Side-chain changes in a minibinder against a plant isoprenoid enzyme

The target is 2-C-methyl-D-erythritol 2,4-cyclodiphosphate synthase, a green plant enzyme that helps make isoprenoid precursors.

Target sequence: MASSSVFLASPILPSKPAQRRPLSLPSATSLPSSISAFPRSLRRPPPNSRPLTAVAAVSVEQQDSVKPAAQPSSPPPALPFRIGHGFDLHRLEPGLPLIIGGIDIPHDRGCEAHSDGDVLLHCVVDAILGALGLPDIGQIFPDSDPKWRGAASSVFVREAVKLMHEAGYELGNLDATLILQKPKLSPHKEAIRTNLCDLLGANPSVINLKAKTHEKVDSLGENRSIAAHTVVLLMRK

The starting design, a helical minibinder of 77 residues: DDAELADDPEYQRRVSGARRFLRRRLPGGADLETLAEQYRRMAEYLVIEDPSPHMRRVAGGFFRFVLRYLRRWAAAQ

Predicted structure:
Amino acid sequence: MASSSVFLASPILPSKPAQRRPLSLPSATSLPSSISAFPRSLRRPPPNSRPLTAVAAVSVEQQDSVKPAAQPSSPPPALPFRIGHGFDLHRLEPGLPLIIGGIDIPHDRGCEAHSDGDVLLHCVVDAILGALGLPDIGQIFPDSDPKWRGAASSVFVREAVKLMHEAGYELGNLDATLILQKPKLSPHKEAIRTNLCDLLGANPSVINLKAKTHEKVDSLGENRSIAAHTVVLLMRK
Amino acid sequence: DDAELADDPEYQRRVSGARRFLRRRLPGGADLETLAEQYRRMAEYLVIEDPSPHMRRVAGGFFRFVLRYLRRWAAAQ
Repeated sequence: MASSSVFLASPILPSKPAQRRPLSLPSATSLPSSISAFPRSLRRPPPNSRPLTAVAAVSVEQQDSVKPAAQPSSPPPALPFRIGHGFDLHRLEPGLPLIIGGIDIPHDRGCEAHSDGDVLLHCVVDAILGALGLPDIGQIFPDSDPKWRGAASSVFVREAVKLMHEAGYELGNLDATLILQKPKLSPHKEAIRTNLCDLLGANPSVINLKAKTHEKVDSLGENRSIAAHTVVLLMRK
Repeated sequence: DDAELADDPEYQRRVSGARRFLRRRLPGGADLETLAEQYRRMAEYLVIEDPSPHMRRVAGGFFRFVLRYLRRWAAAQ
């Protein structure tokens, strides 16, 4: 972290080429797009479906003494699958970088937040934490803690994945939707998906990413905010 | 020279945003070269969307502001 002296030399050197080269190269191209939601994950039948439907098993084995004495043979099983949902919305402001899924997206504005403003990764973290029954990203990773303040959102994803494995779960599949009016995300979706797979340790076949406008309605449709929804299925190892 | 940009609203909004973002991200260990590249791409996008001489000056000055900020921060470590 403290080796920033290398960059001191770099900013001085680019002053000559940077003030001209990057500003004089406009370019545009069209990209193909559109994929329906894939893949689908199939649930395994729970081994003890009968007891799972009767009792709120997530309240845990602490209440075994409360349950009827007629269940001495085994404790209630942990859920073989757990689902989680994350939602995040950020204001878009000039002069902030737009970082989505850990990928820098060229644009004139980016997300106002206490971190790097990565709405997609925040959603992914919240979906995983929610599936584990844990508090949300702001409670687990408060910016009042120097450990988390200013950290890249990928740090939070890695920590959420660690918590998931410690709880005995692995990722089944993940489906995410980004809602933004601009910029077009089709040129960037594959890079975002690849980075998500790397961060999650997941096969590309189980990570789906969609992008939609908001039909020019409200702050999302007026390019004043960006939002994401993420649904995740976790599977017991 | 970027003195003529001091009262430009397009320049000031972007400098204000960059200052807020960098103030948050630099203590968290963000890579300076990565930040500089992100802002270079943002400046390029501005000129692509509006190639006017005015916006070229705004984008250039904005990017130079970011580079000065990063250099000052690094020197203070």

The site is mostly loops, centred on target residues Glu93 to Asp116 and Arg149 to Ala152. It offers prolines, exposed backbone and acidic side chains to helices 2 and 3 of the binder. All structures and changes in binding described here are computed, and none is confirmed by experiment. Each variant adds mutations to the best design so far, initially the starting binder.

Does Tyr39Ser impair predicted binding to the target?

Result: Yes, severely. In binder helix 3, Tyr39 hydrogen-bonds to the backbone of target Gly95 and rests against target Pro97. Serine keeps neither contact, probably because it is too short, and the binder docks differently. Tyr39 stays.

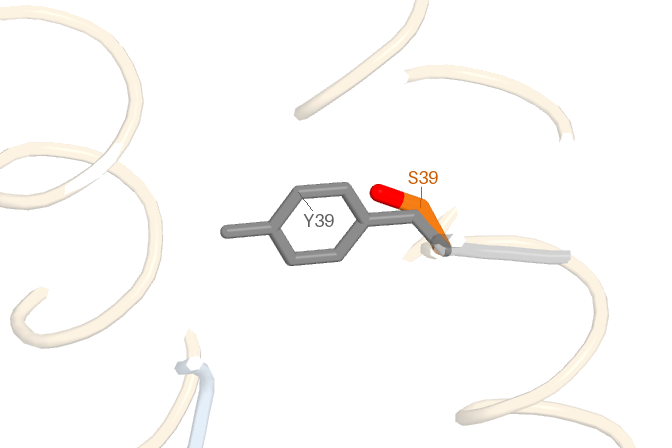
Tyr39Ser is shown with the old side chain gray and the new one orange; target residues, blue in these close-ups, are too distant to draw here. Here and below, any dashes link polar atoms that lie close in one sampled model; the discussion ignores those that don't recur across predictions.

Would the Arg64Gln variant be expected to bind less well than the best design so far?

Result: No, about as well. Arg64, in binder helix 4, has no lasting target contact. Glutamine hydrogen-bonds to the backbone of target Ser30, but the binder shifts and its Phe21 loses contact with target Asp116. These changes may cancel, and the mutation is not kept.

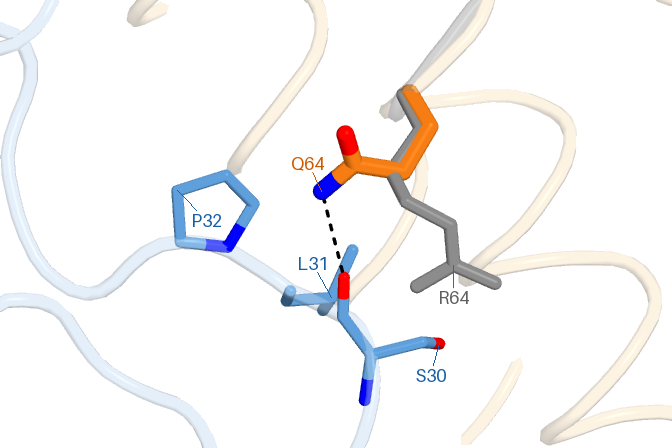
Arg64Gln is shown with target Ser30, Leu31 and Pro32.

Is modelled binding enhanced by Met42Arg with Arg56Glu?

Result: No, it is essentially unaltered. Met42, in binder helix 3, lies against target Gly95, Leu96, Pro97 and Asp108. In a shifted pose, arginine retains Pro97 and adds a salt bridge to target Asp104 and a hydrogen bond to the target's Ile105 backbone, perhaps offsetting the lost packing. Binder position 56, in helix 4, goes from no stable contact to grazing target Arg21. Neither mutation is kept.

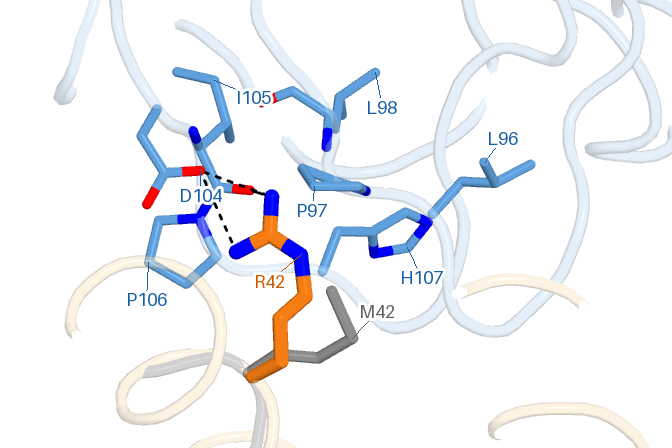
Met42Arg is shown with target Pro97, Asp104 and Ile105.

Should Ala74Trp be classed as enhancing, reducing or neutral for predicted affinity?

Result: Strongly reducing. Ala74, in binder helix 4, has no regular target partner, and with tryptophan the binder cannot be placed reliably. The contacts do not explain this, and alanine stays.

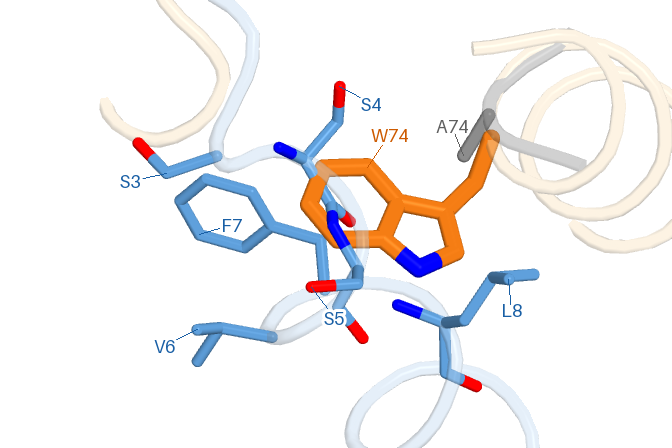
Ala74Trp is shown with target residues Ser3 to Leu8.

Would Met42Tyr with Arg56Leu be a gain or a loss for computed binding?

Result: A large loss, and both are dropped. No dependable pose emerges. A rigid ring may fit poorly where the binder's flexible Met42 meets target Gly95 to Pro97. Binder Arg56 has no lasting target contact, but its replacement could still be responsible.

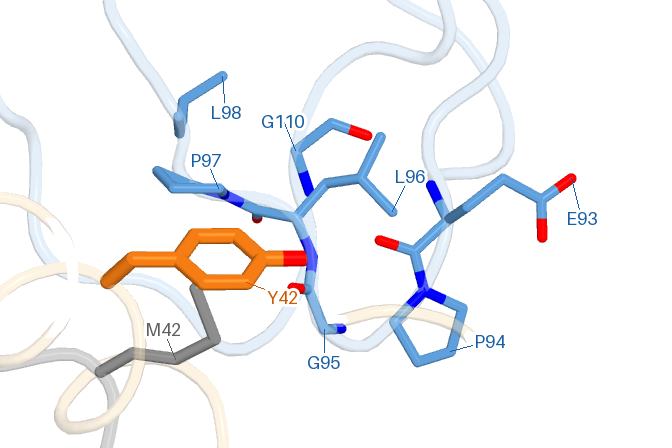
Met42Tyr is shown with target Gly95, Leu96 and Pro97.

Is predicted binding diminished in the variant carrying Phe21Tyr and Arg56Leu?

Result: Yes, greatly. Phe21, in binder helix 2, sits against target Leu96, Pro97 and Asp116, whereas the variant's placement is uncertain. Arg56Leu is shared with the previous variant, which makes it a suspect, though it is not tested alone. The pair is set aside.

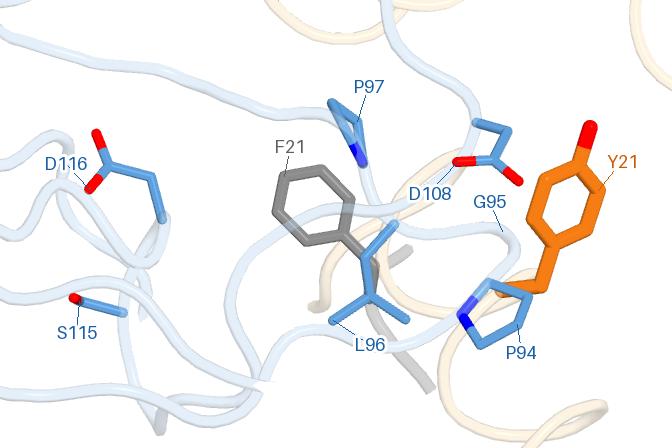
Phe21Tyr is shown with target Leu96, Pro97 and Asp116.

Does Arg13Met impair modelled binding?

Result: Yes, sharply. Arg13, in binder helix 2, leans on target Pro94, and the methionine variant finds no convincing pose. Methionine could supply similar nonpolar packing, so arginine's charge may matter near this acidic site. Arg13 remains.

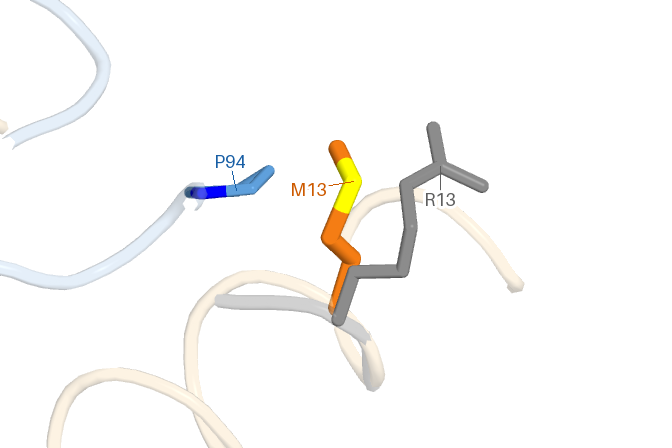
Arg13Met is shown with target Pro94.

Would Gly29Tyr with Tyr45Leu be predicted to bind less well than the best design so far?

Result: Yes, far less well, and neither is kept. Gly29 lies in a binder loop without a regular target partner. Tyr45, in helix 3, covers target Pro106, His107 and Asp108 and hydrogen-bonds to His107. The variant has no reliable pose. Leucine's lack of a ring and hydroxyl may be the cause, but so may reduced flexibility in the loop.

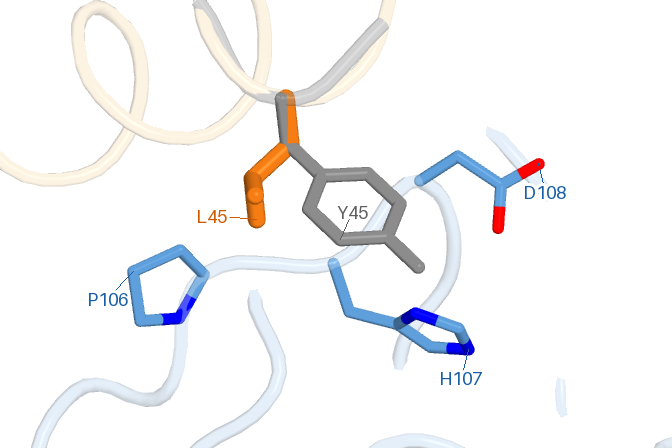
Tyr45Leu is shown with target Pro106, His107 and Asp108.

Is computed binding enhanced by Gly28Leu with Ala59Lys?

Result: No, it is much diminished. Gly28, at the end of binder helix 2, brushes target Arg149 and Gly150, and leucine loses even that. In helix 4, Lys59 forms salt bridges with target Glu93 and Glu112 where alanine had no stable contact, but the binder sits differently. New salt bridges need not mean a better interface, and both mutations are discarded.

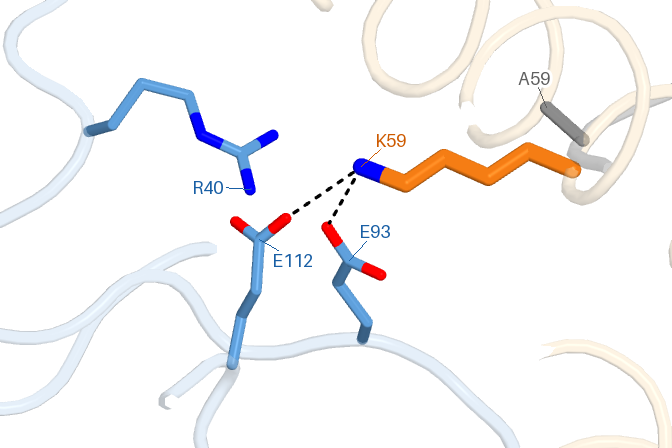
Ala59Lys is shown with target Arg40, Glu93 and Glu112.

Is Gly17Met with Phe21Arg predicted to be affinity-enhancing, affinity-reducing or neutral?

Result: Affinity-reducing, by a wide margin. Gly17, in binder helix 2, skims target Pro94, Gly95 and Leu96, beside the patch covered by binder Phe21. The variant cannot be docked with confidence. Methionine may crowd the target loop, or arginine may be a poor substitute for the ring. Neither is retained.

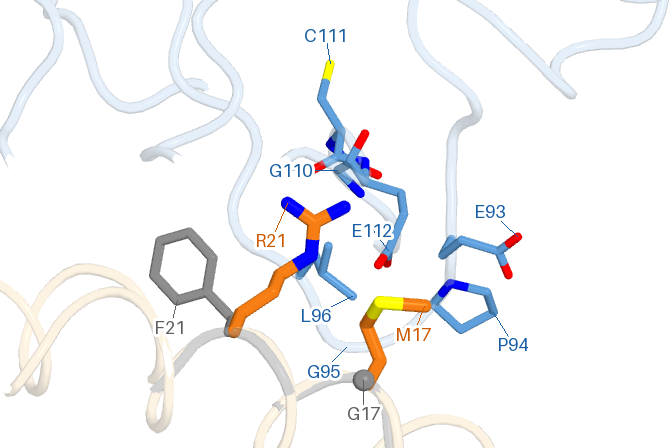
Gly17Met and Phe21Arg are shown with target Pro94, Gly95, Leu96 and Glu112.

Would Arg14Lys be a gain or a loss for predicted binding?

Result: A gain, giving a new best design so far. Arg14, in binder helix 2, contacts target Pro94 and Gly95 and forms a salt bridge with target Asp108. Lysine only grazes the first two and loses the bridge. The pose shifts, and binder Met42 also leaves Asp108. These lost contacts do not explain the improvement.

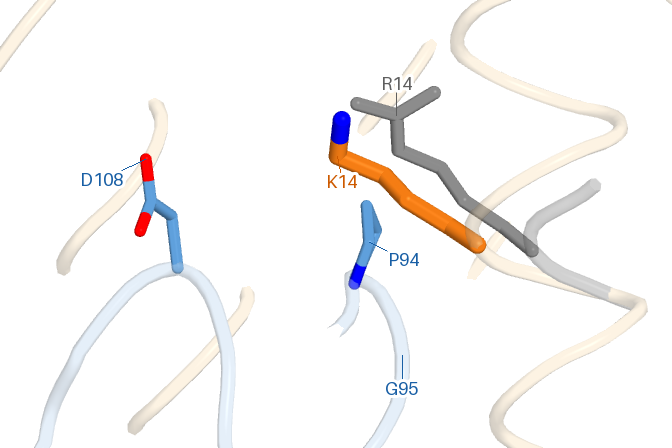
Arg14Lys is shown with target Pro94, Gly95 and Asp108.

Is modelled binding diminished when Leu32Ile and Tyr39Asn are added to the Lys14 design?

Result: Yes, heavily, and both are rejected. In binder helix 3, Leu32 has no lasting target contact, while Tyr39 lies against target Gly95 and Pro97 and hydrogen-bonds to the Gly95 backbone. The variant has no trustworthy pose. Given Tyr39Ser, shortening the tyrosine is the likelier cause.

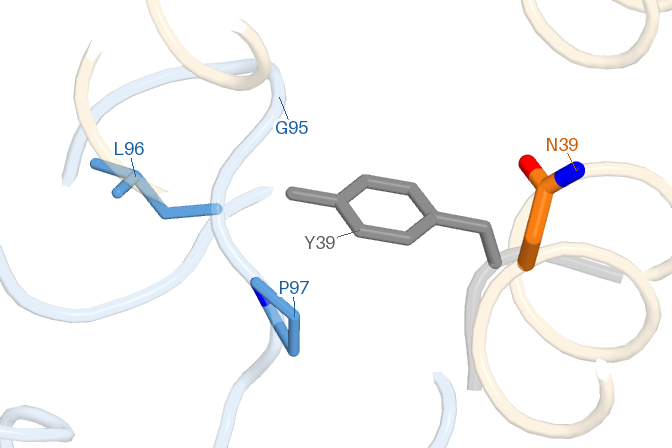
Tyr39Asn is shown with target Gly95, Leu96 and Pro97.

Does Gln38Val impair computed binding?

Result: Yes, severely. Gln38, in binder helix 3, reaches target Pro97 and Asp104, and with valine the docking becomes uncertain. Valine is shorter, branched and less suited to a helix, any of which might matter. Gln38 stays.

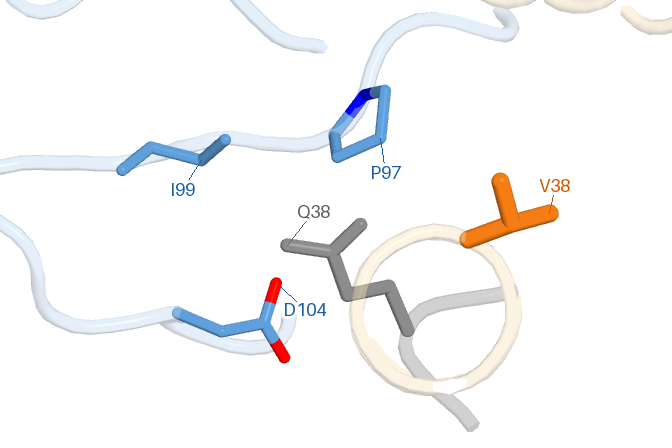
Gln38Val is shown with target Pro97, Ile99 and Asp104.

Would Lys14Thr with Phe21Tyr be expected to bind less well than the best design so far?

Result: No, it is predicted to bind better, and both are carried forward. Threonine brushes target Pro94 and Gly95 as lysine does, and tyrosine keeps the ring's contacts with target Leu96, Pro97 and Asp116. The pose shifts, and binder Arg24 loses a hydrogen bond to the backbone of target His114. The contacts neither explain the gain nor assign it to one mutation. The earlier loss involving Phe21Tyr may reflect Arg56Leu or the different residue at binder position 14.

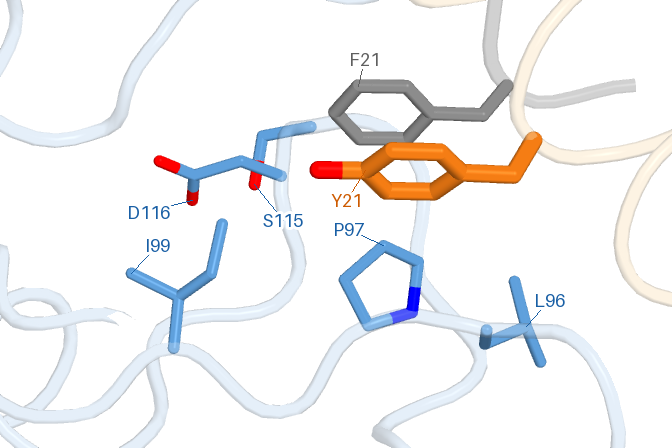
Phe21Tyr is shown with target Leu96, Pro97, Ile99, Ser115 and Asp116.

Is predicted binding enhanced by Ala74Ile?

Result: No, it is greatly diminished. Neither residue holds a target contact, yet the binder docks differently. Since tryptophan also fares badly, bulk here may disturb the binder's own helix packing. Ala74 is retained.

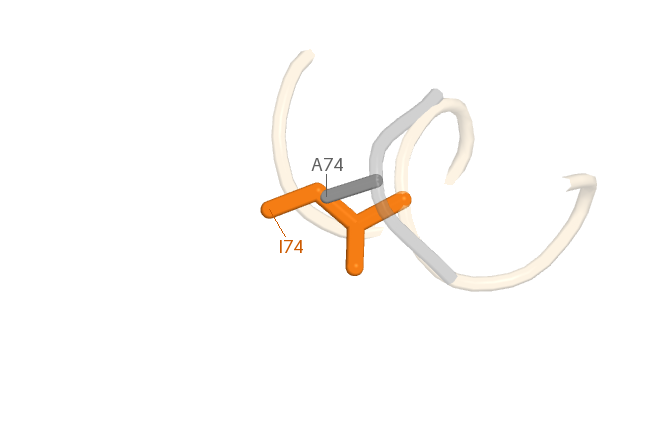
Ala74Ile is shown with no target residue near enough to draw.

Should Thr14Leu with Gly28Ala be classed as enhancing, reducing or neutral for modelled affinity?

Result: Enhancing, and both are kept. Two glancing contacts become firmer, with binder Leu14 against target Pro94 and binder Ala28 against target Gly150. The pose shifts, and binder Phe63 leaves target Leu25. Both new residues add nonpolar surface and suit a helix, so either or both may help. Alanine may also fit a space too small for the leucine tried at position 28.

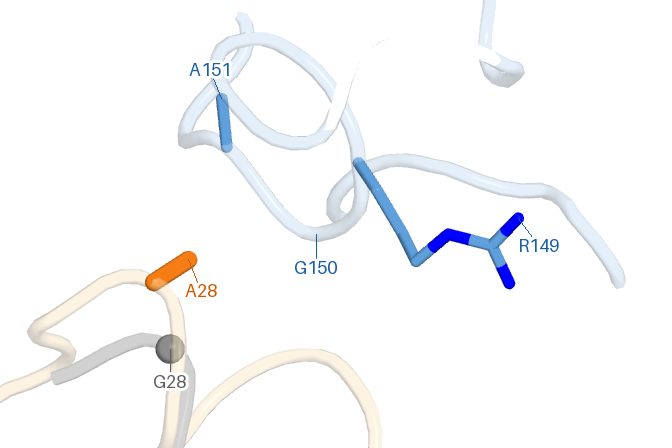
Gly28Ala is shown with target Arg149, Gly150 and Ala151.

Would Glu44Asp be a gain or a loss for computed binding?

Result: Neither one. Glu44, in binder helix 3, only skims target Phe7 and Leu8. The shorter aspartate keeps the charge and, in a shifted pose, loses these contacts, suggesting that they contribute little. Glu44 stays.

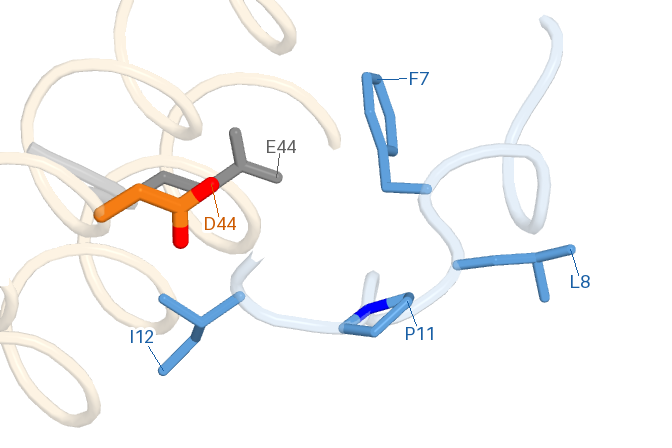
Glu44Asp is shown with target Phe7, Leu8, Pro11 and Ile12.

The best design overall carries Arg14Leu, Phe21Tyr and Gly28Ala, and is predicted to bind far better than the starting design.

Its sequence: DDAELADDPEYQRLVSGARRYLRRRLPAGADLETLAEQYRRMAEYLVIEDPSPHMRRVAGGFFRFVLRYLRRWAAAQ

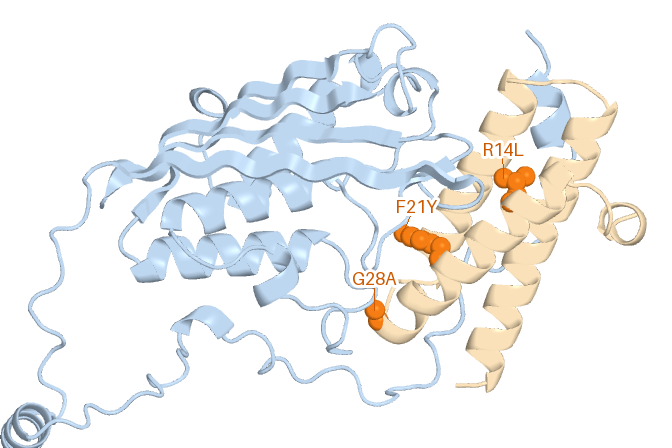
The whole final complex is shown with the target pale blue, the binder pale orange and the side chains that differ from the start as orange spheres.

What, then, does this target want from a binder? The predictions favor close packing around its Pro94 to Pro97 stretch, supplied by binder Arg13, Leu14, an aromatic ring at 21, Gln38, Tyr39 and Met42. Binder Ala18 and Tyr39 also hydrogen-bond to the backbone of target Gly95. Single mutations give the clearest support for keeping Arg13, Gln38 and Tyr39, whereas position 14 does not need its salt bridge.

Around that centre, the favored model pairs binder Arg20 and Arg24 with target Glu112, and binder Arg41 with target Asp104. It lays binder Tyr45 along target Pro106 to Asp108, and sets binder Arg25 and the small Ala28 against target Gly150.

In the binder, the predictions argue against short replacements at 38 and 39, methionine at 13 and bulk at 74. With less certainty, because they come in pairs, they also disfavor Gly17Met, Phe21Arg, Gly28Leu, Gly29Tyr, Met42Tyr, Tyr45Leu, Arg56Leu and Ala59Lys.